# Mutating a nanobody against MoaE

The target was the molybdenum cofactor biosynthesis protein MoaE from a Dehalococcoidia bacterium.

Target sequence: MLIRVTSEQLHPQEAIDAVRQNEAGAIDVFLGIVRNSNKGRAVNHLVYEAYPSMAEKTMLELAEEAVERFDLTGSAVLHRTGRLEIGETSLLVAVSAGHRAATFEAGHWLVNEIKRRVPVWKKEVWADGEEWIEGPESLGIERAPASIQDS

Starting nanobody, numbered sequentially along the chain: QVQLQESGGGLVQAGGSLRVSCAASGRTSTIAATAWFRQAPGKEREFLAAMLLSGRTKYGDSVRGRFTISRDYAKNSVDLQLDGLRPEDTAVYYCAASTEIRKVTPPSHYDYWGQGTQVTVSS

A model of the two together, with the target as the first chain:
Amino acid sequence: MLIRVTSEQLHPQEAIDAVRQNEAGAIDVFLGIVRNSNKGRAVNHLVYEAYPSMAEKTMLELAEEAVERFDLTGSAVLHRTGRLEIGETSLLVAVSAGHRAATFEAGHWLVNEIKRRVPVWKKEVWADGEEWIEGPESLGIERAPASIQDS
Amino acid sequence: QVQLQESGGGLVQAGGSLRVSCAASGRTSTIAATAWFRQAPGKEREFLAAMLLSGRTKYGDSVRGRFTISRDYAKNSVDLQLDGLRPEDTAVYYCAASTEIRKVTPPSHYDYWGQGTQVTVSS
């Protein structure tokens, strides 16, 4: 079973192997990666913070829901925390199913639900400043970890 | 490796109850789901219930409302309470475990199986 919040680098092959099944005719993989710009500002790096145990619990529930909703053969979800450089992967999602349509539908649904519900917050760091700019829609900034609220 | 051992089977009169238990040993932290199946002579294995790692449960249509799956964290076991038993519930009851997040109803999705425990319901 592959559900993980970690400060370590994410490895797509690990997720691919976790969802590979003989009954599966398709695997779909999503990588959320750090871009070099956002809203016209050059991004130096990102910082992700989380409630790790709650984030893993929510990711597990979403992965189990995705399997049932889309008739998947397998599902894996990983989110990286800490400092991420440009081009590094912050979110890794893999799903497998008997046929390709289910994998595309599930991947899209699952990534959207992760961004909406998983308690992970994103800080953008620029040459001239930094700001916490995203969190889960369902929790907002007021429910963020104390380190985020004090900054 | 995961090892599974069923217990609690036996002979019971129609309308009675039994509790079957599935004890897990070995690398149990790798378990993503534990399920109960049964097989009567000449029939295919039938899905009864599953306990997912999140605590979510799923039941087969034929046993909904009569059977209850639960987890005993102290014994590291997944139990199935069998209520309102009928002669047609007579079967070997099997515990199974999967180490990946998969659809829980197909028997082919389970990596580990117990040897089974006999439940016999007399009329």

Every structure and outcome described here was computed, and none was measured.

## Aspartate at 30, arginine at 100 and 103

The first mutant of the binder had aspartate in place of Thr30 in CDR1, and arginine in place of both Glu100 and Lys103 in CDR3. Thr30 had no lasting contact, Glu100 touched the target's Ala18 and hydrogen-bonded to its Met1 backbone, and Lys103 formed a salt bridge with its Asp71.

Predicted affinity rose, making this mutant the incumbent, the design to build on. Asp30 stayed unengaged, Arg100 hydrogen-bonded to target Gln21, and Arg103 kept the bridge while reaching target Glu68. Nearby, binder Arg102 gained a bridge to target Glu23, although two hydrogen bonds elsewhere disappeared. No single mutation could be credited.

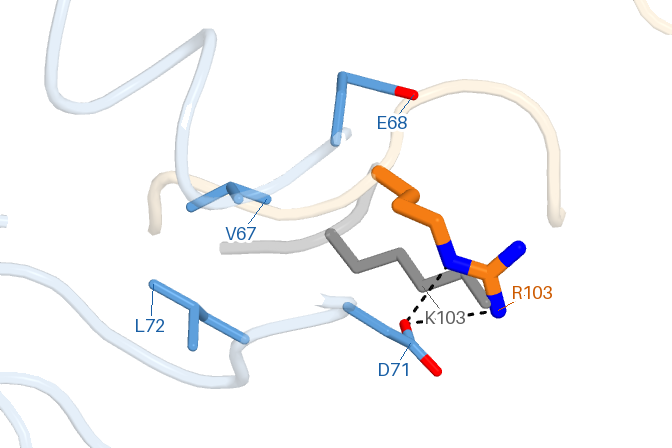
Arginine (orange) in place of binder Lys103 (gray), with target Val67, Glu68, Asp71 and Leu72 in blue. In every panel, a dashed line is a polar contact in that particular model; the text counts only contacts that most of the models share.

## Lysine at 56

Next came lysine in place of Arg56, a CDR2 residue that now paired with target Glu64. Predicted affinity fell, and the binder could not be placed reliably. Since the charge was preserved, arginine's reach or its broad guanidinium group probably mattered.

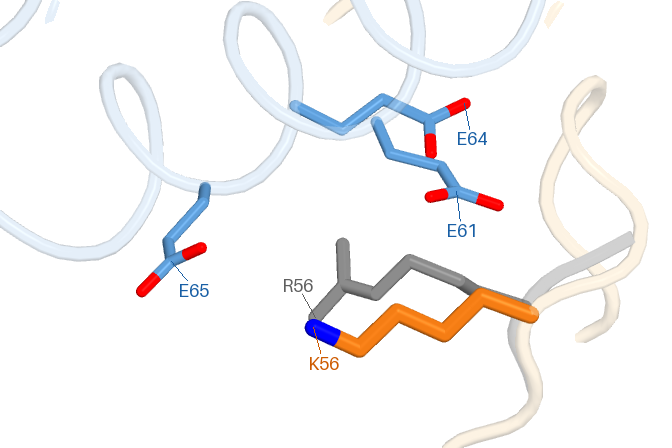
Lysine in place of binder Arg56, near target Glu61, Glu64 and Glu65.

## Asparagine at 54

Asparagine went in place of Ser54, which sat against target Leu60 and Glu61 and hydrogen-bonded to Lys57 and Glu64 on the same helix. Predicted affinity fell sharply, leaving no dependable pose. This snug site may have lacked room for an amide.

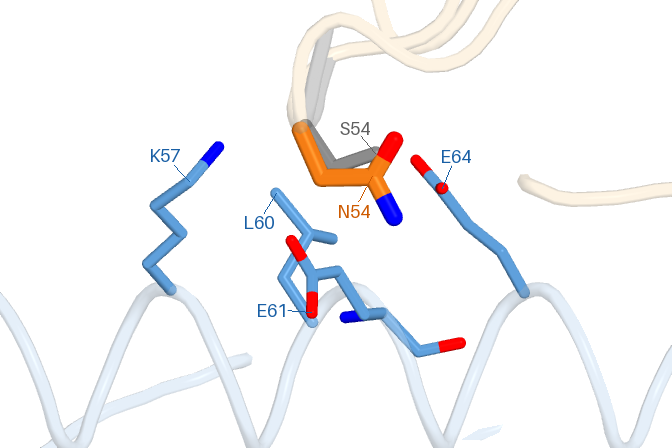
Asparagine in place of binder Ser54, overlaid on the incumbent's pose beside target Lys57, Leu60, Glu61 and Glu64.

## Phenylalanine at 53, leucine at 100, isoleucine at 103

This mutant combined phenylalanine in place of Leu53, leucine in place of Arg100 and isoleucine in place of Arg103. On the target, the old leucine touched Met1, Leu60 and Glu64, while the arginines covered Gln21, Glu68 and Asp71. A large fall in predicted affinity followed, with the docking uncertain. Hydrophobic groups may have suited the acidic surface poorly, but the three effects were inseparable.

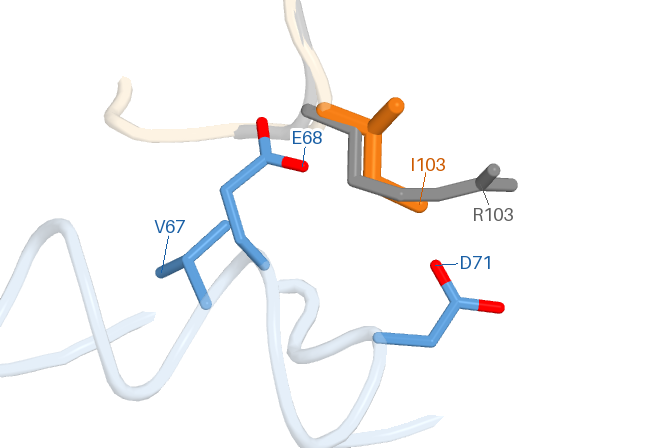
Isoleucine in place of binder Arg103, overlaid on the incumbent's pose beside target Val67, Glu68 and Asp71.

## Isoleucine at 52

Isoleucine was tried in place of Leu52, which rested against target Glu64. Predicted affinity fell steeply, and no convincing complex emerged. The residues are isomers, so branching next to the backbone was the likely difficulty.

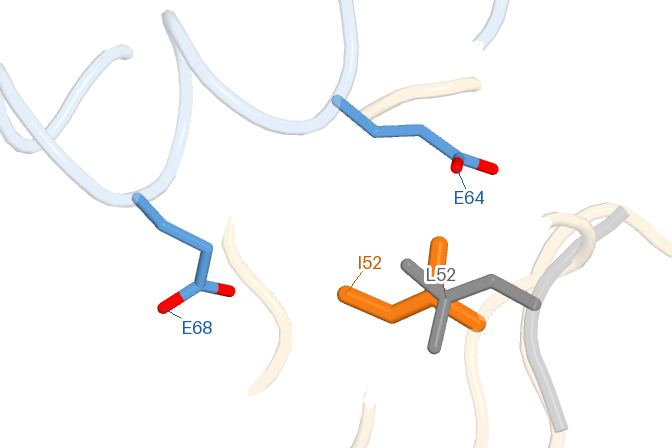
Isoleucine in place of binder Leu52, with target Glu64 and Glu68.

## Tyrosine at 52

Tyrosine in place of Leu52 altered the same contact with target Glu64. Predicted affinity rose greatly, and this mutant became the incumbent. Tyr52 lay across target Glu64 and Glu68, hydrogen-bonding to the latter. Spanning a helical turn with a polar-tipped ring apparently outweighed the loss of binder Arg103's bridge to target Asp71.

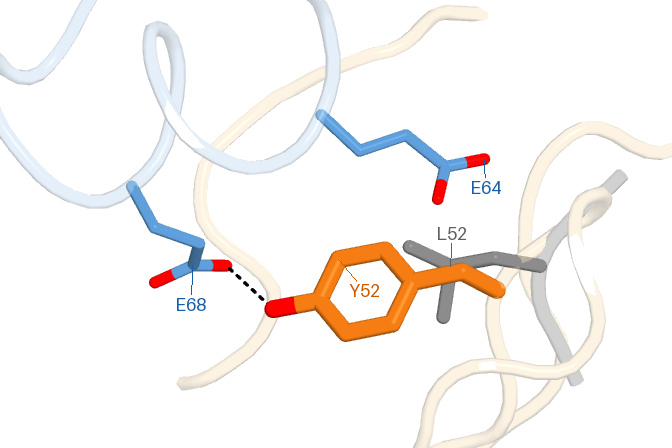
Tyrosine in place of binder Leu52, with target Glu64 and Glu68.

## Phenylalanine at 53, leucine at 100, proline at 103

Here the binder carried phenylalanine in place of Leu53, leucine in place of Arg100 and proline in place of Arg103. The old residues' target partners were Leu60 and Glu64 for the first, Glu23 for the second, and Glu68 and Asp71 for the third. Predicted affinity fell heavily, without a trustworthy structure to explain why. Proline may have distorted CDR3, compounding the removal of two positive charges.

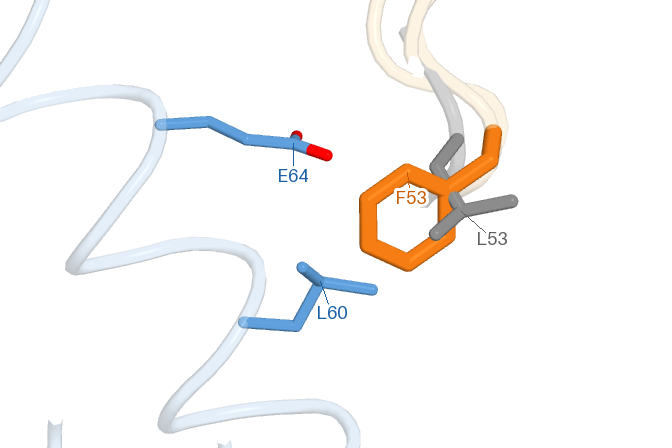
Phenylalanine in place of binder Leu53, overlaid on the incumbent's pose beside target Leu60 and Glu64.

## Tryptophan at 52, asparagine at 54, leucine at 102

Tryptophan in place of Tyr52 came with asparagine in place of Ser54 and leucine in place of Arg102. The tyrosine and serine hydrogen-bonded to the target helix, while the arginine bridged to target Glu23 and touched Thr73. Predicted affinity fell far, and the binding mode was unresolved. Asn54 had been costly alone and might have sufficed here.

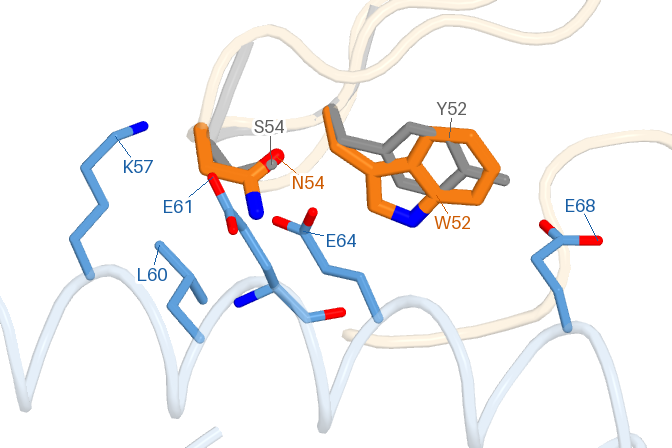
Tryptophan and asparagine in place of binder Tyr52 and Ser54, overlaid on the incumbent's pose near target Leu60, Glu64 and Glu68.

## Histidine at 103

Histidine went in place of Arg103, which lay along target Glu68 and Asp71. The result was a steep fall in predicted affinity. His103 only grazed target Val67, Asp71 and Leu72, and binder Leu53 lost its backbone hydrogen bond to target Glu64. A shorter, mostly neutral side chain probably served the two carboxylates poorly.

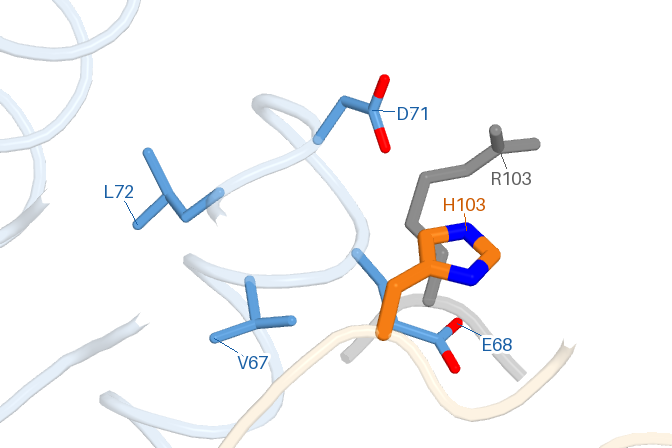
Histidine in place of binder Arg103, with target Val67, Glu68, Asp71 and Leu72.

## Methionine at 100

The next mutation put methionine in place of Arg100, a salt-bridge partner of target Glu23. Predicted affinity fell sharply. Met100 leaned on target Gln21 and some new contacts formed, but binder Arg56 let go of target Glu61 and Glu64, and binder Ile101 left target Val67. That wider rearrangement may have mattered more than the missing charge.

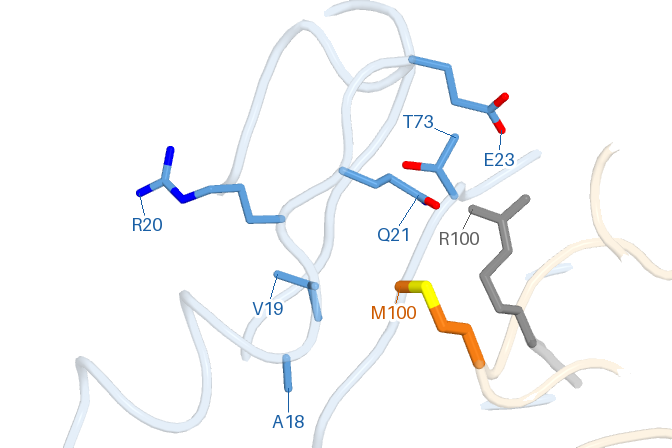
Methionine in place of binder Arg100, with target residues including Ala18, Gln21 and Glu23.

## Arginine at 54, lysine at 56, leucine at 101

This mutant had arginine in place of Ser54, lysine in place of Arg56 and leucine in place of Ile101. All three old residues contacted target Glu64, and the isoleucine also touched target Met1 and Val67. Predicted affinity fell by a wide margin, with no settled pose. Lys56 had already hurt alone, and crowding at 54 was plausible; leucine's share remained unknown.

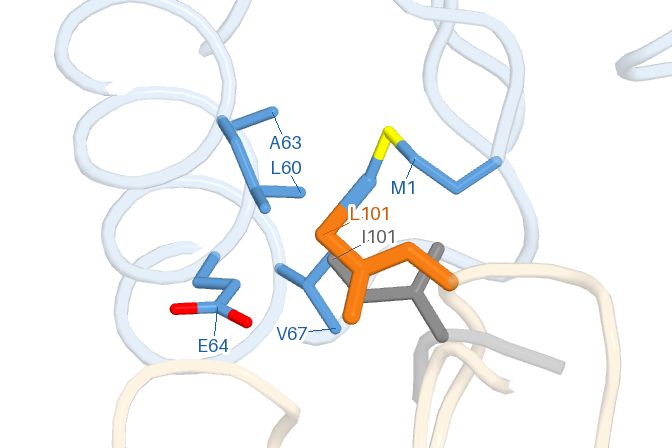
Leucine in place of binder Ile101, among target Met1, Leu60, Ala63, Glu64 and Val67.

## Leucine at 56, tryptophan at 100, histidine at 103

Three binder arginines changed together, with leucine in place of Arg56, tryptophan in place of Arg100 and histidine in place of Arg103. The first two had bridged to target Glu64 and Glu23, and the third touched target Glu68 and Asp71. Predicted affinity fell greatly, and the complex was poorly defined. His103 alone could have accounted for a large loss.

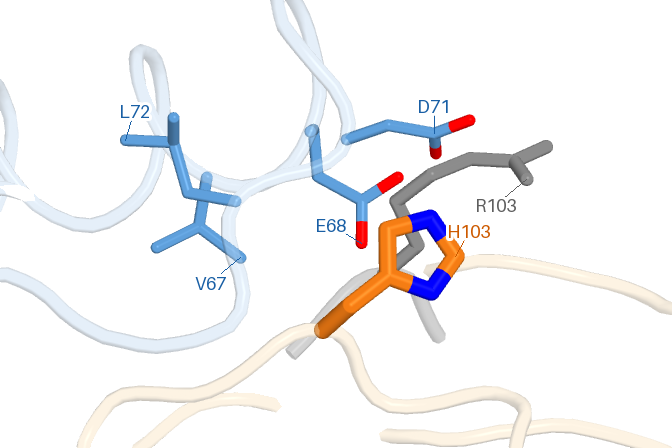
Histidine in place of binder Arg103, near target Val67, Glu68, Asp71 and Leu72.

## Methionine at 101

Methionine was put in place of Ile101, which nestled against target Met1, Glu64 and Val67. Predicted affinity rose, and the mutation was carried forward. Met101 kept those contacts and added target Ala63, while binder Arg103 gained a hydrogen bond to the target's Glu68 backbone. The flexible, unbranched chain probably settled further into this largely nonpolar patch.

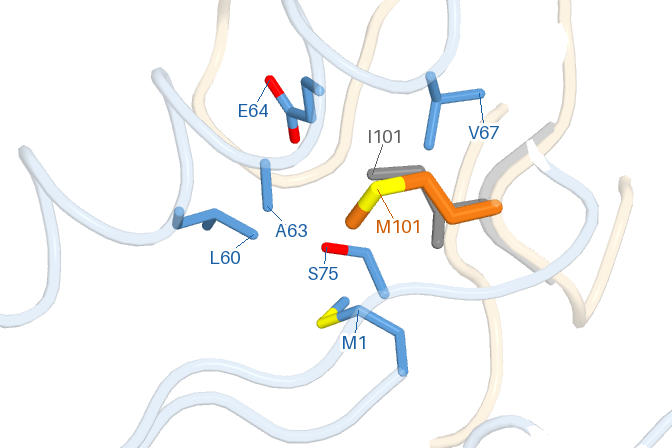
Methionine in place of binder Ile101, with target residues including Met1, Ala63, Glu64 and Val67.

## Arginine at 53

Arginine went in place of Leu53, whose side chain met target Leu60 and whose backbone bonded to target Glu64. There was a large fall in predicted affinity, and no credible pose. A charged group was presumably a poor partner for the target's leucine, despite the acidic neighbourhood.

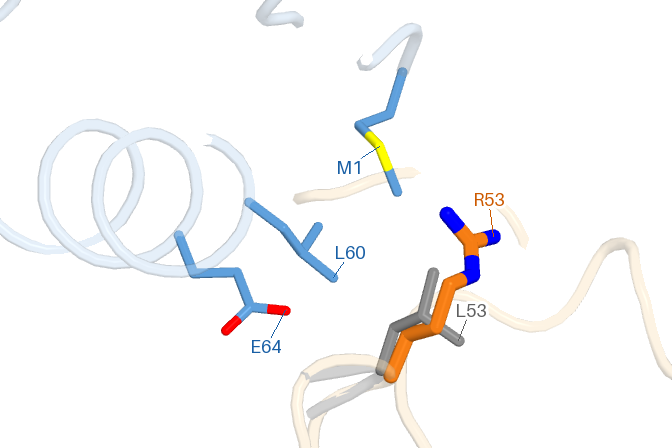
Arginine in place of binder Leu53, overlaid on the incumbent's pose beside target Met1, Leu60 and Glu64.

## Arginine at 52, aspartate at 53, lysine at 100

Arginine in place of Tyr52 was joined by aspartate in place of Leu53 and lysine in place of Arg100. The old CDR2 pair covered target Leu60, Glu64 and Glu68, while Arg100 engaged target Gln21 and Glu23. Predicted affinity fell steeply, leaving the binder's position uncertain. Lost packing against the helix was a plausible cause, though no mutation was isolated.

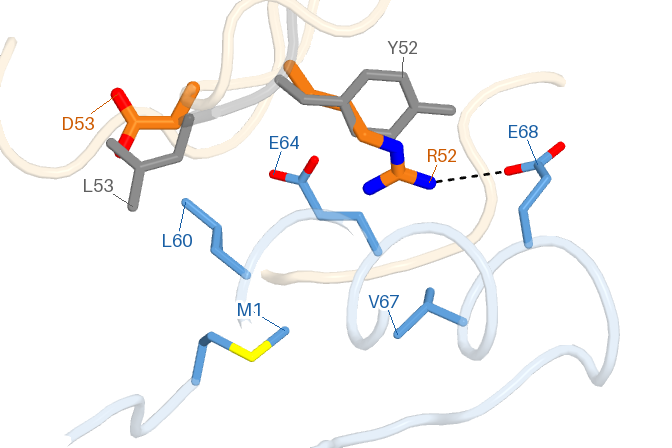
Arginine and aspartate in place of binder Tyr52 and Leu53, near target Leu60, Glu64 and Glu68.

## Asparagine at 103

Asparagine was tried in place of Arg103, which by now both bridged to target Asp71 and bonded to the target's Glu68 backbone. Predicted affinity fell. Asn103 retained only packing against Glu68, probably lacking the length and charge to hold Asp71.

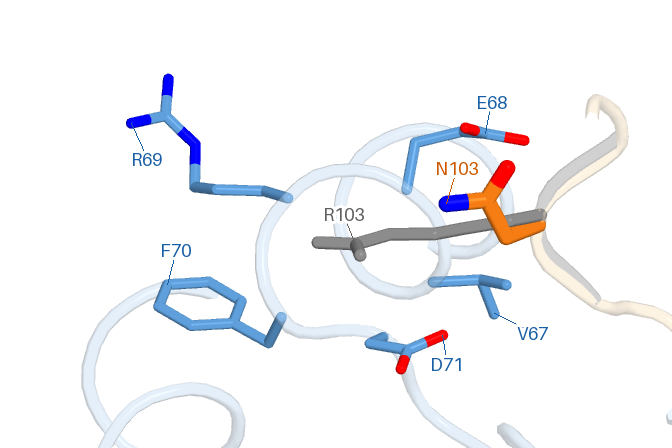
Asparagine in place of binder Arg103, beside target Val67 through Asp71.

## Glutamate at 100

Glutamate in place of Arg100 restored the starting residue where arginine contacted target Gln21 and Glu23. Predicted affinity was essentially unchanged, and the incumbent stayed. Glu100 sat near the like-charged Glu23, and binder Ser54 gained a backbone hydrogen bond to target Lys57. The contacts did not readily explain this tolerance, which suggested that the salt bridge at 100 was dispensable.

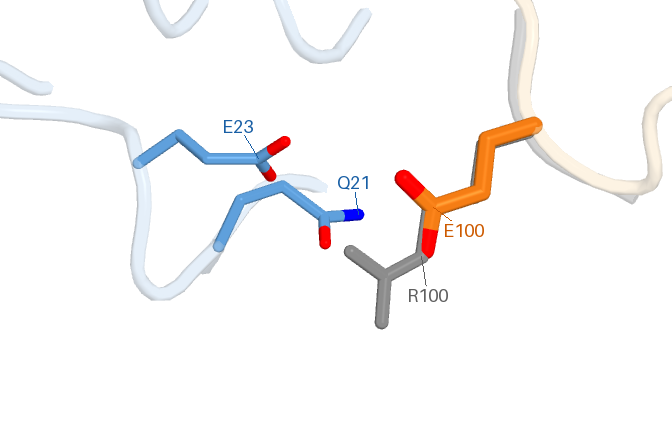
Glutamate in place of binder Arg100, with target Gln21 and Glu23.

## The resulting design and what the predictions favor

The best design carried Asp30, Tyr52, Arg100, Met101 and Arg103, with a confidently modelled interface and predicted affinity far above the start.

Final sequence: QVQLQESGGGLVQAGGSLRVSCAASGRTSDIAATAWFRQAPGKEREFLAAMYLSGRTKYGDSVRGRFTISRDYAKNSVDLQLDGLRPEDTAVYYCAASTRMRRVTPPSHYDYWGQGTQVTVSS

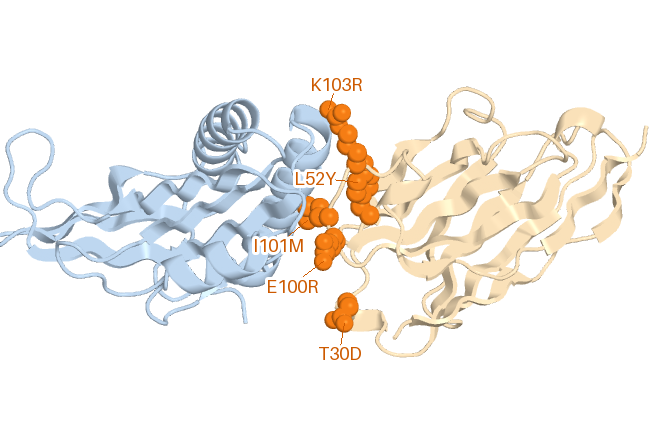
The final complex, with the target pale blue, the binder pale orange and the mutated side chains as orange spheres.

The predictions favored a binder that fitted the target's acidic helix closely. In CDR2, that meant tyrosine at 52 across target Glu64 and Glu68, hydrophobic leucine at 53 against target Leu60, and a small hydrogen-bonding serine at 54. Binder Arg56 and Lys58 supplied salt bridges to those two glutamates.

In CDR3, they favored flexible methionine at 101 against target Met1, Ala63 and Val67, and long, cationic arginine at 103 for target Glu68 and Asp71. Binder Arg102 bridged to target Glu23 but was never changed alone. Position 100 accepted either arginine or glutamate, but not methionine, hinting that polarity counted more than the sign of the charge.

The predictions argued against beta-branching at 52, charge at 53, extra bulk at 54 and shorter substitutes for the arginines at 56 and 103.